The target is a bacterial protein containing an SCP2 domain. Its binding site combined a helical face, bearing arginine, glutamine and tyrosine side chains, with a neighboring stretch of loops and short helices.

Target sequence: MSRFEDESFLTTWIEAVNADPAFTEATRWFDGSILLDDDGAQAWLKVYDGAVIDRKPFMPPFGYTFKISAPRWAWNELPTGTKFTDLLLGGKRRYSGPEDLTGTPNLVPGAFVIEGDTMSAYRIIQAIYLMTDHYSAAARSSERAA

The starting binder, a three-helix miniprotein of 71 residues: MSKAEKLLKDLKEAVEDNSKYIEKSDGKKDPDLAENILEIFKIMGSELKEENKEAFDEFVEVLEDFAKKFL

The two are predicted to dock like this:
Amino acid sequence: MSRFEDESFLTTWIEAVNADPAFTEATRWFDGSILLDDDGAQAWLKVYDGAVIDRKPFMPPFGYTFKISAPRWAWNELPTGTKFTDLLLGGKRRYSGPEDLTGTPNLVPGAFVIEGDTMSAYRIIQAIYLMTDHYSAAARSSERAA
Amino acid sequence: MSKAEKLLKDLKEAVEDNSKYIEKSDGKKDPDLAENILEIFKIMGSELKEENKEAFDEFVEVLEDFAKKFL
């Protein structure tokens, strides 16, 4: 069962995102939309001028800027303390020195997949980290209240 | 401004924004966080590498500073 089907969760989560000054700063100049997909359960978020200003439980006909999708288990790992970055890039990273900076990126895909305008997603990737940190906090809070 | 200059500017801003995120991250020190973020920067920088070597070399200097600070 996806949290994207829980209106109370979505309200709590997105209110926390919009209240975070770091998210506002990270998205101040961003005008776009993010399609989130949890095993087919979708949340479409319109982001404009530092805030999520609209959301829909489906992809609108005009689409999205970029999509972030994962299987249910990966979304469920976030509240356990696993960070989004550990689920975005598979394998283990080890920085061993300056020669690693100019080499080919080690592209081992993780459970979370970014599609569409991936450069736009990477440009504001810290906003995505903040959203998933808030997702985790909201999910933990919801579990305690249950 | 050239394509390479615009891309380099965007990449520098991304490094600064992510550096702020790492510094403000409280809680659980994840030894992989900065390494994963560095890999994302390398992915973003791949286009710059093909576009303009001088701009790419400048970006690598930015990444060296990032690595010194967090790795």

The binder's helix 1 ran along target Arg123, Gln126 and Tyr129. Helix 2 reached from target Thr85 to Pro105 and Tyr122, and helix 3 rested on target Tyr95, Leu101 and Thr102. All structures and shifts in binding described here were computed, and none was checked by experiment.

## Mutant 1: A14V, L33H

With A14V and L33H in place, the target was predicted to be engaged about as well as by the starting design, which remained the working design. In helix 1, Val14 leaned on target Arg123, which alanine had only grazed. In helix 2, His33 traded leucine's contact with target Thr85 for packing on Tyr129 and a hydrogen bond to Gln126. Binder Asp17 lost its hold on that glutamine, so gains and losses may have cancelled.

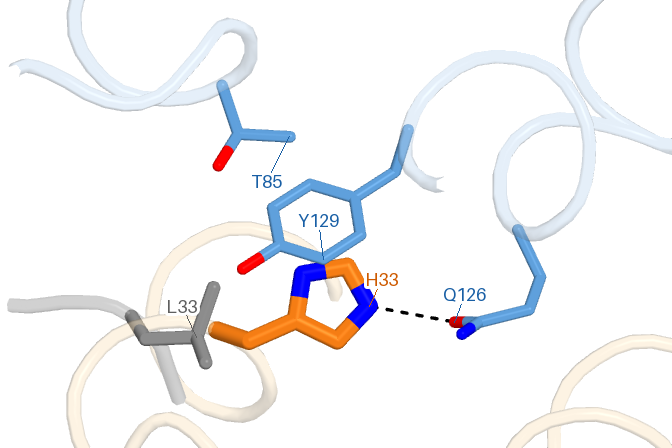
L33H beside target Thr85, Gln126 and Tyr129, with the old side chain gray, the new one orange and target residues blue. Throughout, dashed lines are the polar contacts of just the one model drawn; the text counts only contacts that most of the models share.

## Mutant 2: S25T, K29D, I43F

Predicted engagement of the target intensified with S25T, K29D and I43F, and all three were carried forward. In helix 2, Ile43 had lain against target Pro105, Leu107 and Tyr122. The larger phenylalanine kept these partners and also reached Met119. Binder loop positions 25 and 29 made no lasting contact before or after, so better coverage of this hydrophobic patch was the likeliest explanation, although I43F was never tried alone.

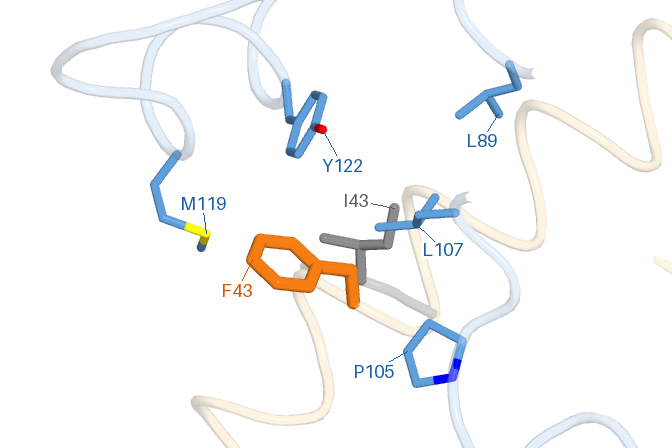
I43F among target Pro105, Leu107, Met119 and Tyr122.

## Mutant 3: D10E, L33H, N36D

For D10E, L33H and N36D, the computed result was a loss of binding relative to the working design. Asn36, in helix 2, had hydrogen-bonded to target Thr85 and Arg93. Aspartate formed a salt bridge with that arginine, but lost the threonine bonds and put a negative charge near target Asp86, plausibly a poor trade. Contacts at binder positions 10 and 33 were unchanged.

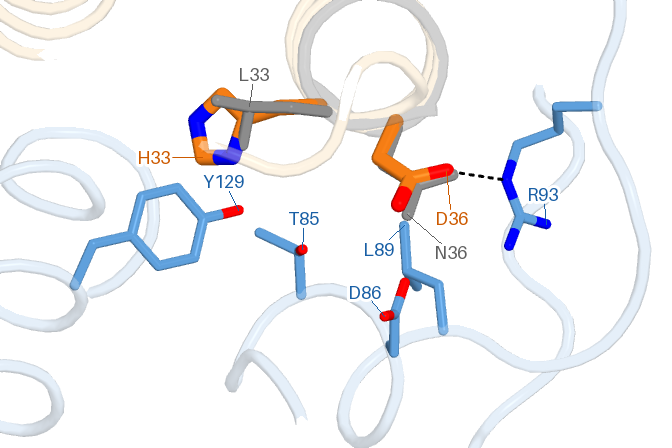
N36D and L33H near target Thr85, Asp86, Arg93 and Tyr129.

## Mutant 4: N18D, L38N, L71F

Taken together, N18D, L38N and L71F appeared to disfavor predicted binding strongly. Binder Asn18 had hydrogen-bonded to target Gln126, Leu38 had covered target Tyr95 and Leu101, and the terminal Leu71 had touched the same tyrosine. The mutant could not be placed reliably on the target, leaving its contacts unknown. A polar asparagine would seem ill suited to Leu38's greasy surroundings, but any of the changes could have contributed.

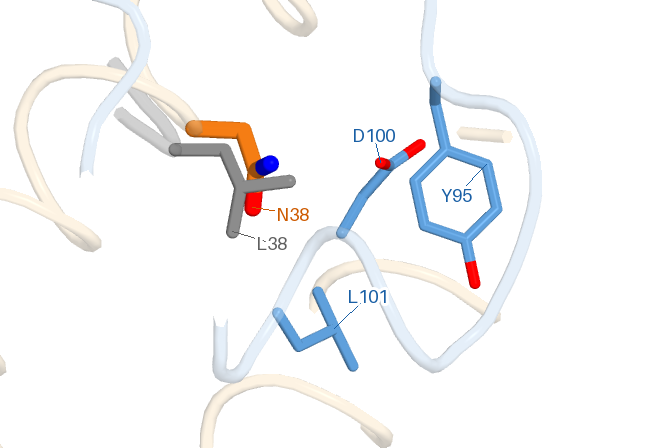
L38N with target Tyr95, Asp100 and Leu101.

## Mutant 5: N36D, M44Q

The prediction for N36D with M44Q was greatly reduced binding. Binder Asp36 again lacked the hydrogen bonds to target Thr85. Further along helix 2, Gln44 kept methionine's contacts with target Met119 and Tyr122 but lost Arg123. Removing a hydrogen-bond donor at one position and making a hydrophobic contact polar at the other may both have cost.

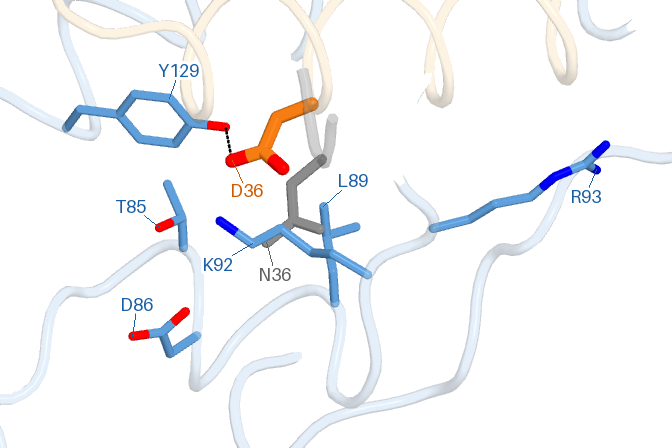
N36D near target Thr85, Asp86, Leu89 and Arg93.

## Mutant 6: N36Y, M44K

Between the N36Y, M44K mutant and the working design, the predicted advantage went to the working design by a wide margin. Binder Tyr36 hydrogen-bonded to target Asp86 in place of Thr85 and Arg93, while Lys44 brought a charge against target Met119 and Tyr122 and lost Arg123. The binder also shifted on the target, suggesting that the bulky ring, the charge or both were hard to accommodate.

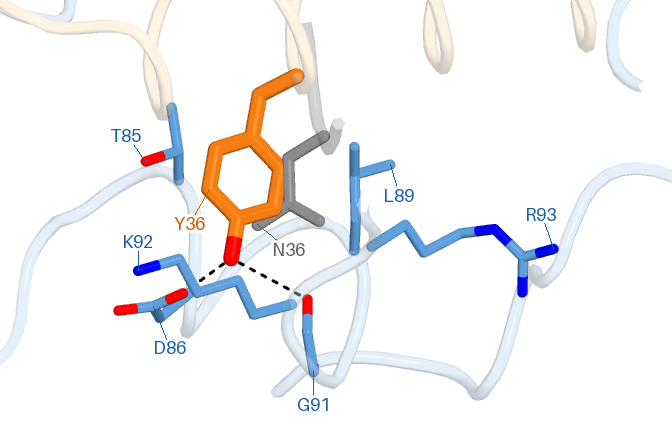
N36Y beside target Thr85, Asp86, Leu89 and Arg93.

## Mutant 7: D17G, E35W, L63N

With D17G, E35W and L63N in place, the target was engaged far worse in the model. Glycine in helix 1 removed Asp17's salt bridge to target Arg123 and hydrogen bond to Gln126. In helix 3, Asn63 scarcely reached target Leu101, against which leucine had packed. Binder Trp35 still lay along target Arg93 to Tyr95 and added Asp100, but its backbone hydrogen bond moved from Tyr95 to Arg93. With every helix altered, no single cause could be assigned.

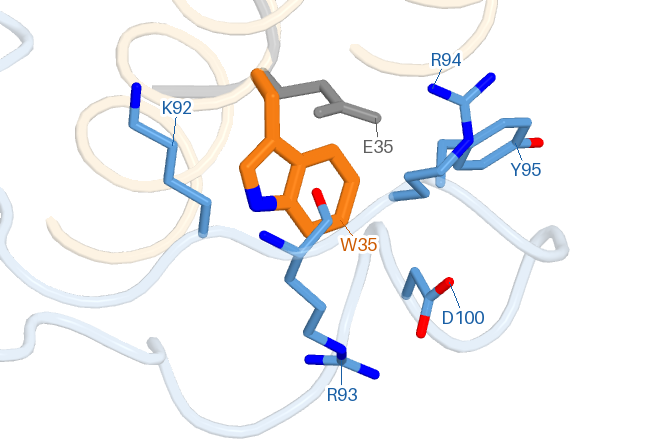
E35W alongside target Arg93, Arg94, Tyr95 and Asp100.

## Mutant 8: L7Y, P31K

Modelled engagement by the L7Y, P31K mutant strengthened, and it became the working design. Direct contacts did not explain this: Tyr7 in helix 1 only brushed target Met119, as leucine had, and position 31 in helix 2 had no steady partner either way. However, binder Asp30 and Asp32 no longer sat close to target Asp86, so relief of charge repulsion may have helped indirectly.

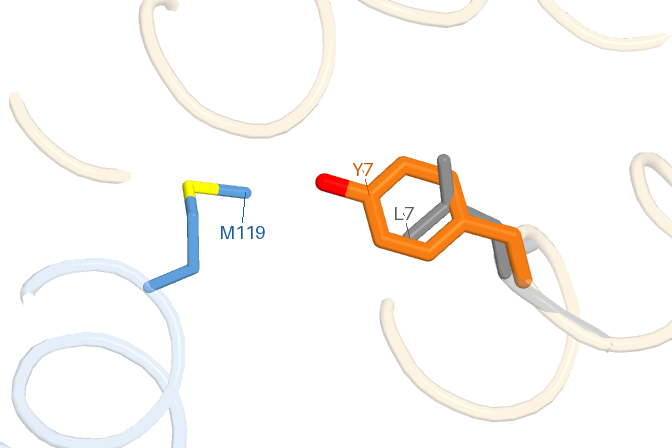
L7Y next to target Met119.

## Mutant 9: A14G, L38K, I40V

When A14G, L38K and I40V were examined, the result was a large loss of predicted binding. Binder Gly14 all but gave up alanine's contact with target Arg123, and glycine tends to destabilize helices. Lys38 gained a salt bridge to target Asp100 but carried a charge onto the Tyr95 and Leu101 surface. Val40 still met target Tyr122, with one carbon fewer. Poorer nonpolar packing may have outweighed the new charge pair.

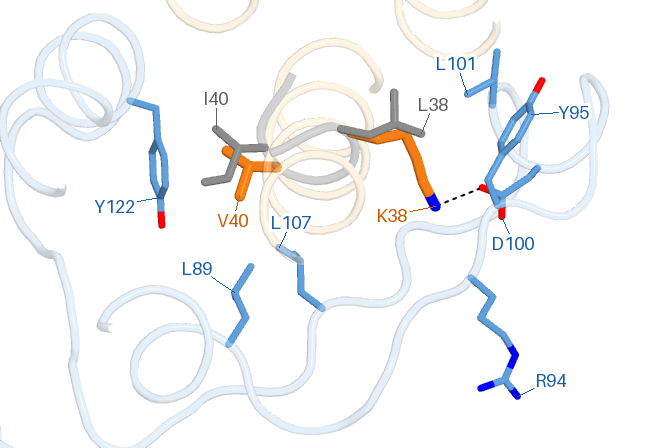
L38K and I40V with target Tyr95, Asp100, Leu101 and Tyr122.

## Mutant 10: E13S, E64K

As a pair, E13S and E64K appeared to disfavor binding heavily in the prediction. Serine in helix 1 lost Glu13's salt bridge to target Arg123, and nearby binder Asp17 let go of target Gln126. In helix 3, Lys64 rested on target Leu101 as glutamate had. The contacts pointed toward helix 1, though the charge reversal could also have mattered.

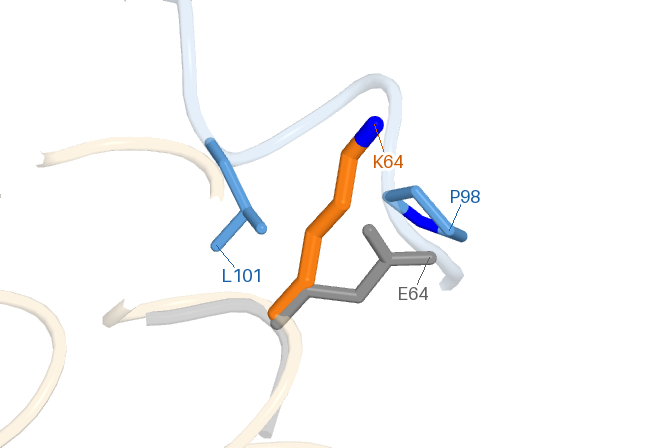
E64K near target Pro98 and Leu101.

## Mutant 11: A14K, L33M, E35R

The predicted call on A14K, L33M and E35R was much weaker binding. Binder Lys14 added a hydrogen bond to the backbone of target Arg123, but Glu13's salt bridge to that arginine disappeared. Met33 lost leucine's contact with target Tyr129, and Arg35 lost glutamate's bond to the backbone of target Tyr95. Both new positive charges lay against target arginines, probably an unfavorable setting.

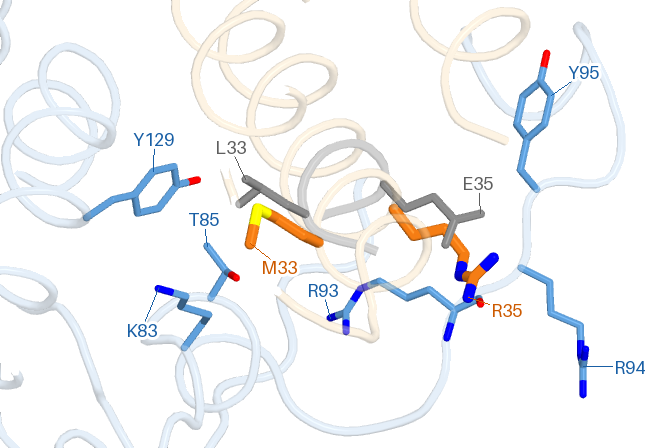
E35R and L33M with target Thr85, Arg93, Arg94, Tyr95 and Tyr129.

## Mutant 12: D17Y, N18A, E61K

D17Y, N18A and E61K against the working design gave roughly a tie in predicted binding, and the changes were not kept. Tyr17 and Ala18 gave up hydrogen bonds to target Gln126, and binder positions 13 and 17 lost their salt bridges to target Arg123. Possibly in compensation, the tyrosine packed against target Glu25 and Gln126, and binder Asp30 paired with target Lys83. Position 61 in helix 3 stayed out of steady contact.

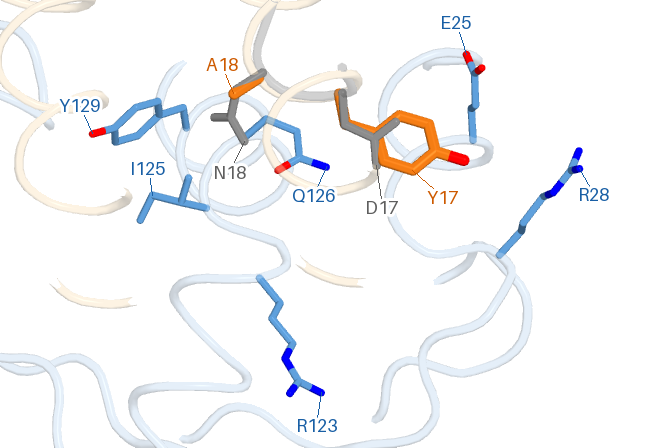
D17Y and N18A near target Glu25, Arg123 and Gln126.

## Mutant 13: E13G, L33V

With E13G and L33V, the target was expected to be engaged far less well than by the working design. Gly13 could not bridge to target Arg123 and may have loosened helix 1. The shorter Val33 lost leucine's contact with target Tyr129 and hardly reached Thr85. No new contact offset either loss.

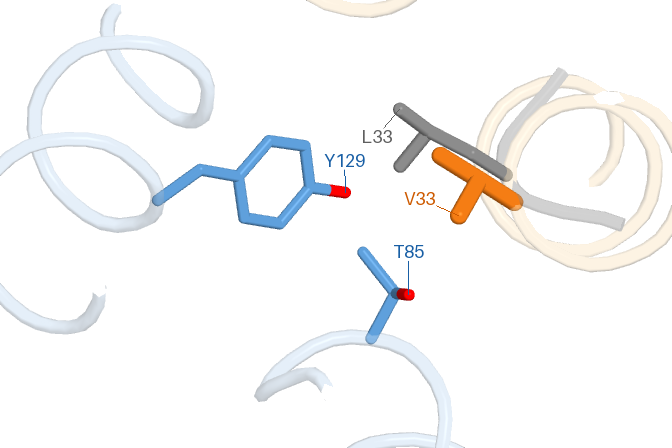
L33V beside target Thr85 and Tyr129.

## Mutant 14: D29A, L33F

Computed engagement by the D29A, L33F mutant waned. Binder Ala29 lost aspartate's marginal contact with target Lys83, while Phe33 kept leucine's partners, target Thr85 and Tyr129. Contacts along helix 1 rearranged, with Ala14 leaving target Arg123 and Asp17 no longer packing against target Gln126. The larger ring may have nudged that helix, but the cause remained unclear.

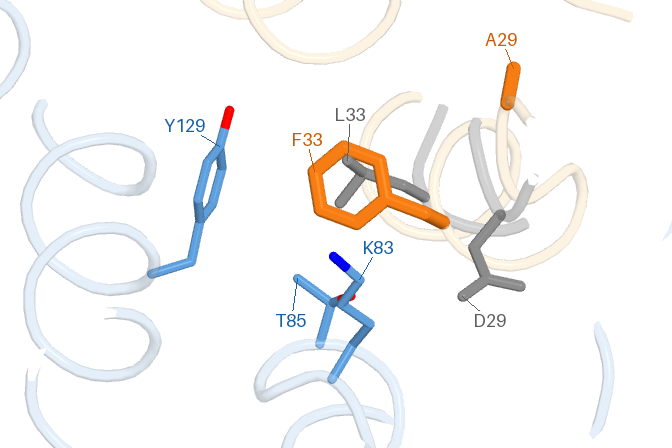
L33F and D29A with target Lys83, Thr85 and Tyr129.

## Mutant 15: D17A, K42M

For D17A with K42M, the outcome was a steep drop in predicted binding. Ala17 lost aspartate's links to target Arg123 and Gln126 without the substitute packing that tyrosine had offered. In helix 2, Met42 stayed on target Leu101 and Pro105 but, lacking lysine's amino group, lost the hydrogen bond to the Asp100 backbone. Either missing polar anchor could have been responsible.

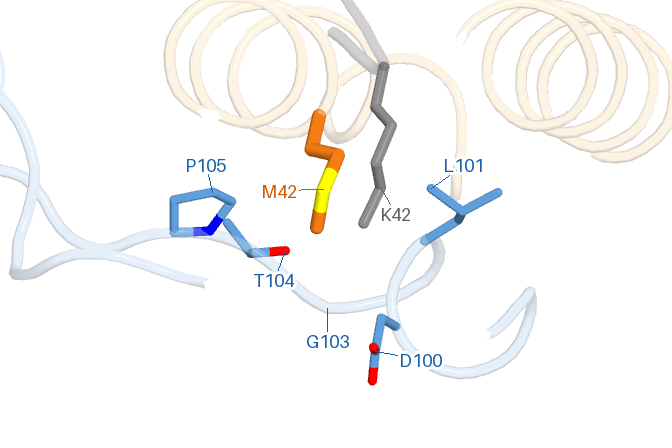
K42M among target Asp100, Leu101 and Pro105.

## Mutant 16: D17Y, N18A, I40V

In combination, D17Y, N18A and I40V appeared strongly unfavorable for modelled binding. Binder Tyr17 and Ala18 again exchanged polar bonds for packing near target Glu25 and Gln126, and Val40 still touched target Tyr122. Mutant 12 had tied with the same helix 1 changes, which cast suspicion on shortening Ile40, as did mutant 9. The comparison was imperfect, because mutant 12 also carried E61K.

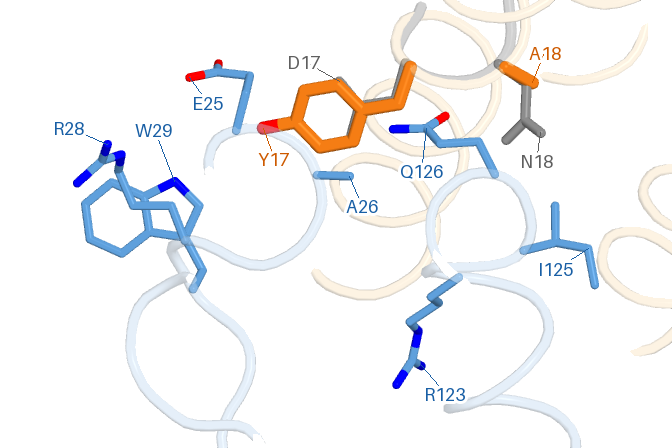
D17Y and N18A beside target Glu25, Ala26, Arg123 and Gln126.

## Mutant 17: L33E, L71M

The prediction for L33E and L71M was reduced binding. Binder Glu33 formed a salt bridge with target Lys83 but abandoned Thr85 and Tyr129, while the terminal Met71 preserved leucine's contact with target Tyr95. The lost packing was probably worth more than the charge pair.

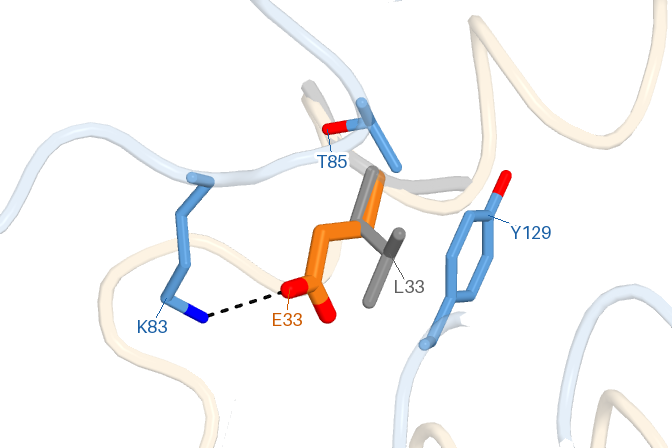
L33E near target Lys83, Thr85 and Tyr129.

## What the target wanted

The best design overall was mutant 8, which carried L7Y, S25T, K29D, P31K and I43F and was predicted to bind far better than the starting design.

Final sequence: MSKAEKYLKDLKEAVEDNSKYIEKTDGKDDKDLAENILEIFKFMGSELKEENKEAFDEFVEVLEDFAKKFL

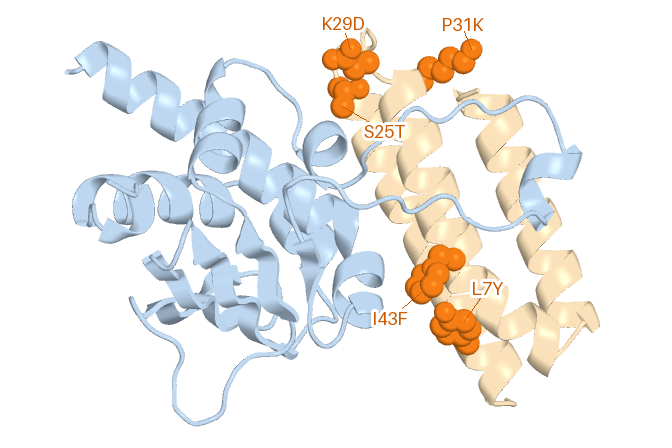
The final complex, with the target pale blue, the binder pale orange and side chains that differ from the start shown as orange spheres.

Because changes always came in groups, preferences at single positions remained inferences. The predictions favored a hydrophobic face on binder helix 2: Phe43, Met44 and Ile40 around target Tyr122, Leu38 on target Tyr95 and Leu101, and Leu33 on target Thr85 and Tyr129. Binder Leu63 extended this face onto helix 3.

Around that face, they favored binder Glu35, Asn36 and Lys42, whose side chains could hydrogen-bond to the target's backbone. On helix 1, they favored acidic Glu13 and Asp17 facing target Arg123, with Asn18 at target Gln126, although tyrosine at 17 with alanine at 18 was tolerated in one combination.

The predictions argued against polar or charged replacements at binder positions 38 and 44, smaller side chains at 13, 17, 33 and 40, and replacing Asn36. They also favored keeping the binder's acidic groups away from target Asp86, and added positive charges away from the target's arginines.